The binder covers a helical surface of the HTH-type transcriptional repressor KstR2 from Oceanospirillales, where exposed leucines and alanines lie among charged and polar side chains. It is a nanobody, numbered sequentially along its chain rather than by an antibody scheme. Every structure and binding outcome here comes from computation, with no experimental measurement behind it.

Target sequence: MSDTVAIRPPAAAIDEQSPRERLLMAAASLFRSKGYDRTTVRDIANEVGILSGSIFHHFRNKDEILRAVMADCVDTLLINMDKALASAQTPEQRLRAMIRCELESILGEQGNALTVLVFEWRALSEESKTSLLASRSQYEQLWHHELQLAEDAGLVKESIDPLILRRFLGGALYWTTHWYQSDGDYNIDQLTEQAMALVMK

Starting nanobody: QVQLAESGGGLVQPGGSLRLSCSASGGTSRIRVMGWYRQAPGKQRELVASILMLGIVLTNYADSVKGRFTISRDNVEKRVYLEMNNLKPEDTAVYYCNAKAGSDDYWGQGTQVTVSS

Modelled complex:
Amino acid sequence: MSDTVAIRPPAAAIDEQSPRERLLMAAASLFRSKGYDRTTVRDIANEVGILSGSIFHHFRNKDEILRAVMADCVDTLLINMDKALASAQTPEQRLRAMIRCELESILGEQGNALTVLVFEWRALSEESKTSLLASRSQYEQLWHHELQLAEDAGLVKESIDPLILRRFLGGALYWTTHWYQSDGDYNIDQLTEQAMALVMK
Amino acid sequence: QVQLAESGGGLVQPGGSLRLSCSASGGTSRIRVMGWYRQAPGKQRELVASILMLGIVLTNYADSVKGRFTISRDNVEKRVYLEMNNLKPEDTAVYYCNAKAGSDDYWGQGTQVTVSS
Repeated sequence: MSDTVAIRPPAAAIDEQSPRERLLMAAASLFRSKGYDRTTVRDIANEVGILSGSIFHHFRNKDEILRAVMADCVDTLLINMDKALASAQTPEQRLRAMIRCELESILGEQGNALTVLVFEWRALSEESKTSLLASRSQYEQLWHHELQLAEDAGLVKESIDPLILRRFLGGALYWTTHWYQSDGDYNIDQLTEQAMALVMK
Repeated sequence: QVQLAESGGGLVQPGGSLRLSCSASGGTSRIRVMGWYRQAPGKQRELVASILMLGIVLTNYADSVKGRFTISRDNVEKRVYLEMNNLKPEDTAVYYCNAKAGSDDYWGQGTQVTVSS
């Protein structure tokens, strides 16, 4: 995992962001590249060019920063999925829309925060885990629901448990961060179709 | 600021039913998820049920309440309900309404549910 490169936000996006948003993006990048335990509040403050004491105007401690990074990530994922599914009617169209949406999130601006959500969950305090569980559970339940509809429609192999299919698919989609190049042979739509071919019977 | 108001708690015998209600007021347009948590004395607060407050209607339940509890919503009024059936003594807790808007996390004052004979 040390070979995973943190995604630096575009300069224009940084200029338009609130101080809080800049802080959370820096935190997500550092948590991904150094790990939660090794990242200090001072590291985050230095990355955004503020005094470490100024962070405590926004957050009480490092756990709150981690929780906020993850919470904003899940919020964005849910909003994006709701939008993607608004125009998708059939179980196949909905599954395609969800795969595309998750790939865009993994490979785009949410990539650092999503990586942190996946790999640093255990670092959260019990209070923070409890707080986030409702929204995180909603995101995973959306996948379970749509994969169950796809199975009911005969779109996926009967021999694969939909829960296990989600776990394999999630892993496969995430792994694209290690080899996908936006200027390579595949754009996101083409990559989505390859993932659909993998999932559908 | 979002404010949450719960109602519907009380004392019931095992096997009984209760219906909790929660309404959100204030800047509610960014609420994405609402739900119910509960906390028994000496225990950590735990998720009971949640519901998506977007275009999609999607519910999620803790394993301990599946088949007995039902969460529902009025997304226009930003109101959620928890219908609790076949209540057991282990369901005794303070039940808190919760709403999430990104990293903003809002809690009600709590309503006591007591299940005892």

The first step is L58N in CDR2, where the leucine packs against target Q141, L142 and H145 and its backbone hydrogen-bonds to Q138. According to the prediction, the edit makes the binder far worse at holding the target. No reliable pose emerges, but an amide may be a poor neighbour for target L142.

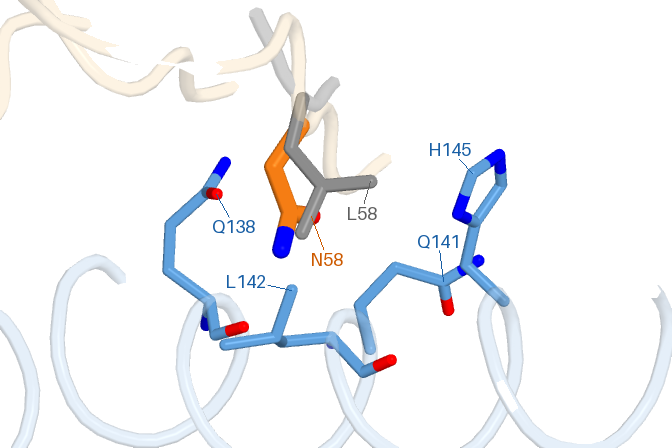
L58N laid onto the earlier pose beside target Q138, Q141, L142 and H145, with the old side chain gray, the new one orange and target residues blue. Dashes in these pictures mark polar contacts in a single prediction; the text counts only contacts that most of the models share.

K100N replaces a CDR3 lysine that hydrogen-bonds to the target's S131 backbone and rests on A134. With it in the sequence, predicted affinity is much higher, and this becomes the running best. Asparagine keeps the hydrogen bond without the A134 contact, while binder S103 gains a backbone bond to target R67. Removing a long, positive side chain may let the loop settle near that arginine.

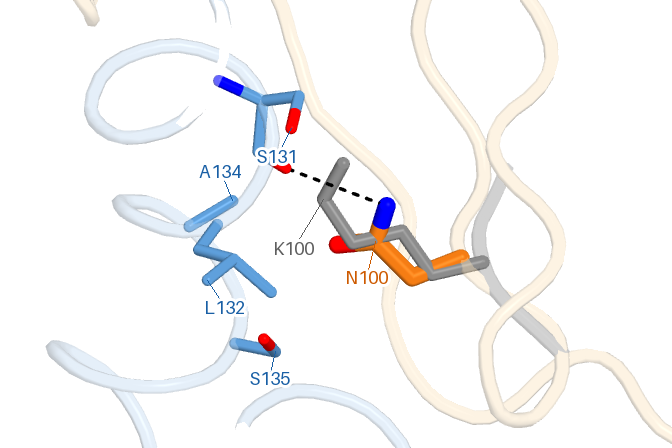
K100N with target S131, L132, A134 and S135.

L52P/S103H changes a CDR2 leucine lying on target L78 and a CDR3 serine that bonds to target R20, R67 and D72 and packs on A68. Computed affinity stands far below that of the running best. The model cannot place this variant confidently; proline could distort its loop, or histidine could crowd the serine's site.

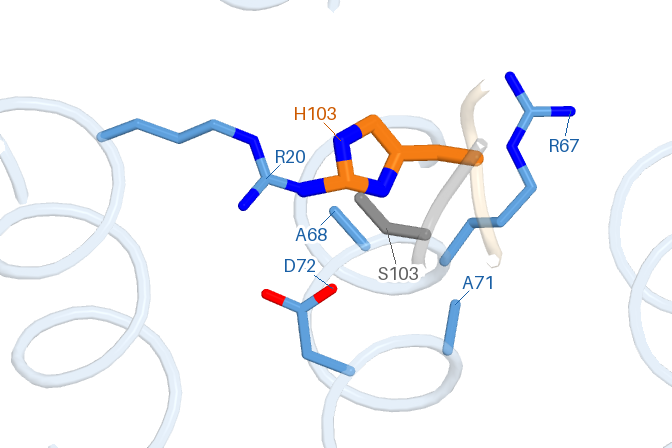
S103H with target R20, R67, A68, A71 and D72.

S103G removes that serine side chain, which reaches target R20 and A68. The result is a large predicted loss. The pose shifts: glycine bonds through its backbone to target R67 and S131, and binder V33 leaves target A134 and S135. The serine probably helps anchor CDR3.

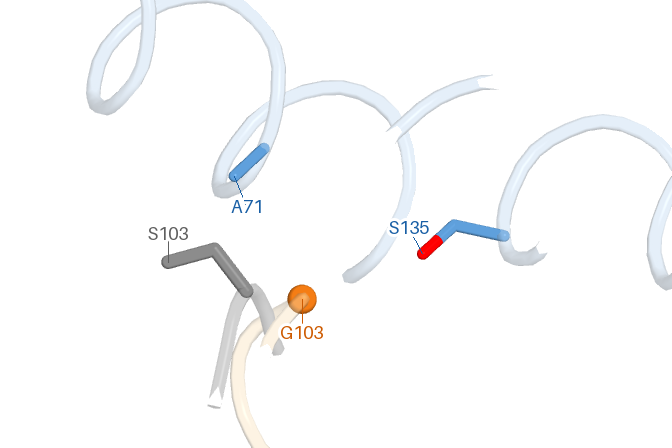
S103G near target A71 and S135, with the old binder laid onto the new pose.

L58I revisits the leucine against target Q141, L142 and H145. The modelled interaction is preserved, and the running best stays. Isoleucine retains the old contacts and also leans on target Q138, so a similar aliphatic group apparently serves equally well.

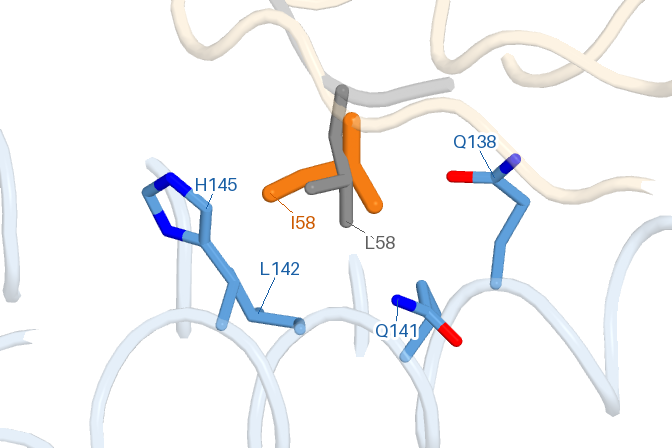
L58I with target Q138, Q141, L142 and H145.

G55T/L58I pairs that same replacement with an edit to the CDR2 glycine whose backbone bonds to target D82. The binder is predicted to hold the target less well. Threonine keeps the backbone bond and adds another to D82, so the contacts do not explain the loss. Since L58I alone is neutral, G55T is the likely cause, perhaps because the turn needs glycine's conformational freedom.

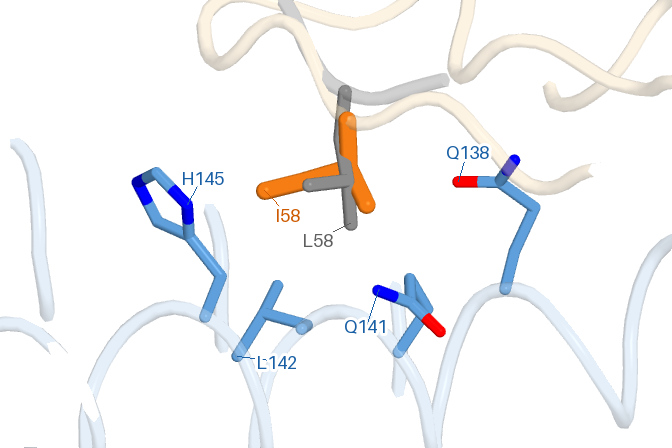
The L58I edit of G55T/L58I with target Q138, Q141, L142 and H145.

R32N/D105H replaces a CDR1 arginine that forms a salt bridge with target D75 and packs on I79, and a CDR3 aspartate resting on target S131. Expected affinity is higher, and both edits join K100N in the running best. N32 hydrogen-bonds to D75 and still touches I79. H105 keeps the S131 contact and both bonds to and packs against target R67, while binder D104 gains a salt bridge to target R20. A better-seated CDR3 may be responsible, but neither edit is tested alone.

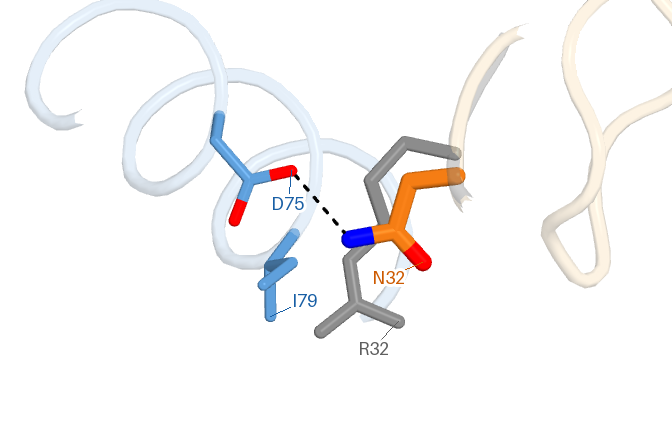
R32N with target D75 and I79.

N32Y exchanges the asparagine that now bonds to target D75 and touches I79. Predicted affinity falls below that of the running best. Tyrosine packs on both residues but loses the hydrogen bond, suggesting that the carboxylate prefers a donor to a ring.

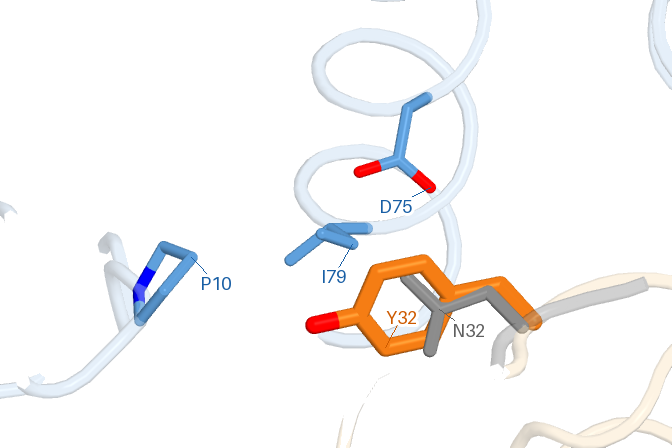
N32Y with target P10, D75 and I79.

G102L adds a side chain to a CDR3 glycine whose backbone bonds to target D75. The prediction is parity, so the edit is not kept. The bond survives and leucine packs on D75, though binder S103 and H105 each lose a packing contact. There seems to be room here, with little to gain from filling it.

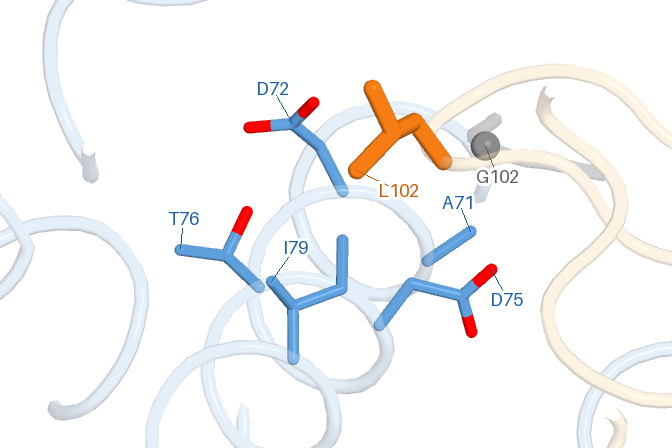
G102L with target A71, D72, D75, T76 and I79.

N100I/D104R alters an asparagine that by now only grazes target S131, A134 and S135, and the aspartate paired with target R20. The modelled interaction is weakened. I100 packs on S135, R104 brings a positive charge next to R20, and binder H105 leaves target R67. Repulsion is a plausible cause, though the isoleucine may share the blame.

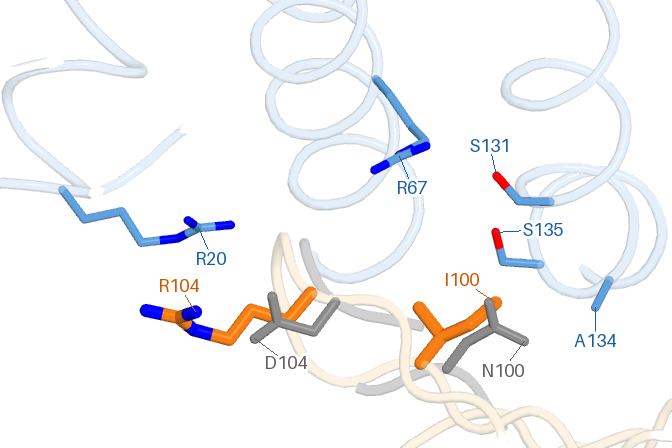
N100I/D104R with target R20, R67, S131, A134 and S135.

I51L/L52F edits a CDR2 isoleucine that scarcely reaches target Q138 and the leucine on target L78. By the prediction, the binder holds the target far less well. L51 remains peripheral, while F52 spreads across L78, D82 and Q138. Binder L54 loses L78 and H105 loses its bond to target R67. The ring may be displacing its neighbours, although I51L could also contribute.

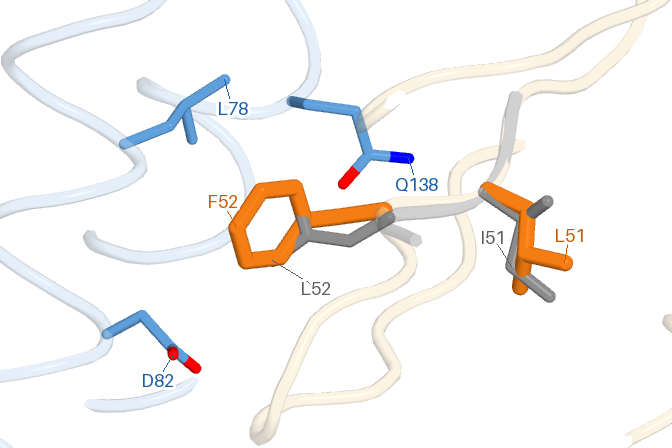
I51L/L52F with target L78, D82 and Q138.

L52Y changes only the leucine on target L78. Predicted affinity is much lower. Tyrosine bonds to the L78 backbone and packs on L78 and D82, but binder L54 loses its contacts with target L78, I79 and D82. As with phenylalanine, the extra bulk appears to push L54 off the helix.

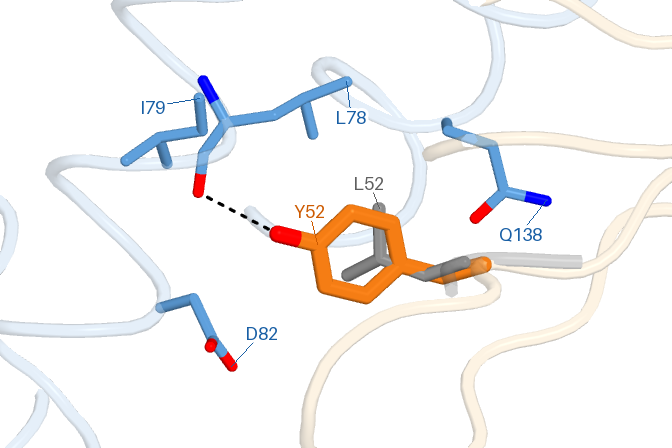
L52Y with target L78, I79, D82 and Q138.

N32L/S103D replaces the asparagine bonded to target D75 and the serine nestled among target R20, R67, A68 and D72. Computed affinity stands below that of the running best. L32 packs on D75 and I79 without a hydrogen bond. D103 forms a salt bridge with R20, but binder D104 loses its own, and the new carboxylate sits near the acidic D72. Either edit could account for the loss.

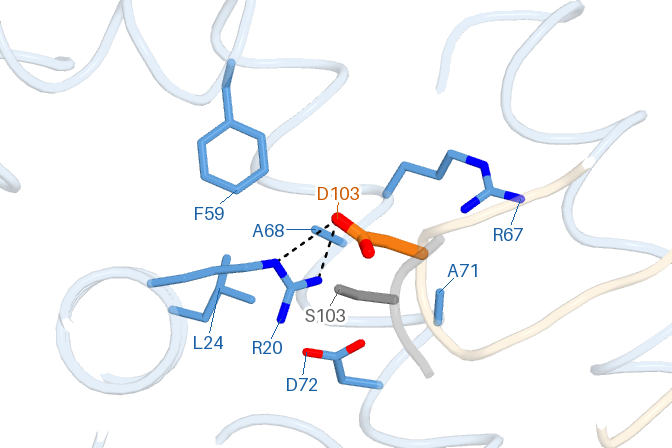
S103D with target R20, L24, F59, R67, A68, A71 and D72.

D104N neutralizes the aspartate that forms a salt bridge with target R20. It gives predicted parity and is not carried forward. Asparagine hydrogen-bonds to the same arginine, so an acceptor seems sufficient without a full charge.

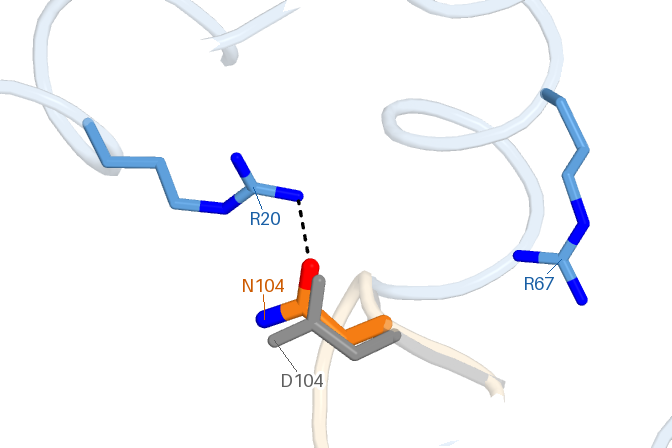
D104N with target R20 and R67.

L58T puts a smaller residue in place of the leucine on target Q141, L142 and H145. The interaction is predicted to be preserved, and the running best is unchanged. Threonine keeps L142 and adds a side-chain bond to Q138, while binder I56 reaches L142 and S50 gains bonds to target A134 and S137. These may offset the lost packing. Like leucine and isoleucine, and unlike asparagine, threonine has a methyl group to offer L142.

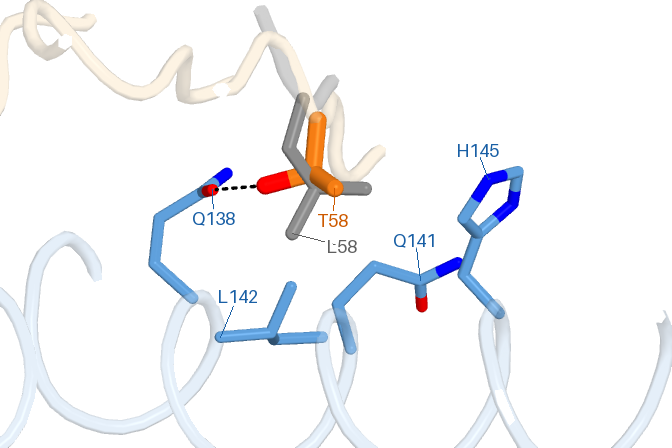
L58T with target Q138, Q141, L142 and H145.

V33L/L54V enlarges a CDR1 valine lying on target A134, S135 and Q138, and shortens the CDR2 leucine on target L78, I79 and D82. The prediction makes the binder far worse at holding the target. With no trustworthy pose, crowding at 33 and lost reach at 54 remain guesses.

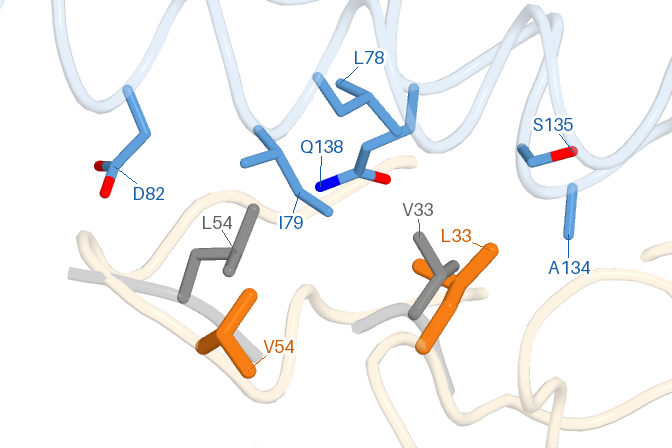
V33L/L54V with target L78, I79, D82, A134, S135 and Q138.

The best design overall is R32N/K100N/D105H, with predicted binding far better than that of the start and a confidently modelled interface.

Final sequence: QVQLAESGGGLVQPGGSLRLSCSASGGTSRINVMGWYRQAPGKQRELVASILMLGIVLTNYADSVKGRFTISRDNVEKRVYLEMNNLKPEDTAVYYCNANAGSDHYWGQGTQVTVSS

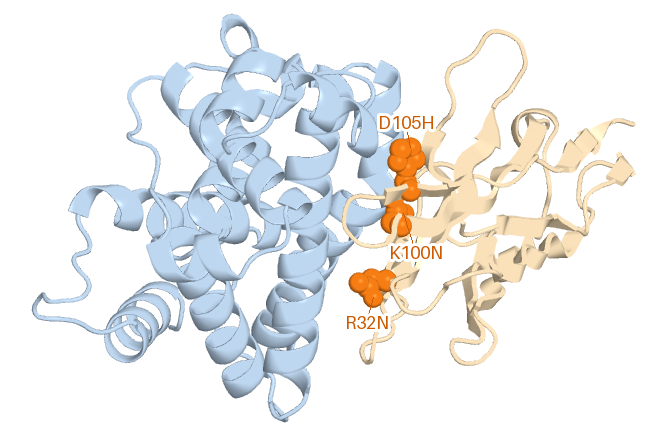
The final complex, with the target pale blue, the binder pale orange and side chains that differ from the start as orange spheres.

On this target, the predictions favor aliphatic packing from CDR2 and compact polar residues in CDR3. Binder L52 and L54 cover target L78, with G55 and I56 presenting their backbone to target D82. Position 58 accepts leucine, isoleucine or threonine against target L142. Binder V33, S50 and framework Y37 and L47 surround target A134, though none is varied alone.

At the charged end, the predictions favor a hydrogen-bond donor at binder 32 for target D75, serine at 103, and aspartate or asparagine at 104 for target R20. Asparagine is preferred to lysine at 100, and histidine at 105, introduced together with N32, engages target R67. Position 102 takes glycine or leucine.

The predictions argue against aromatics at 52, asparagine at 58, threonine at 55, tyrosine at 32 and glycine at 103. Less certainly, since these come from paired edits, they disfavor a positive charge beside target R20 or a negative one beside target D72.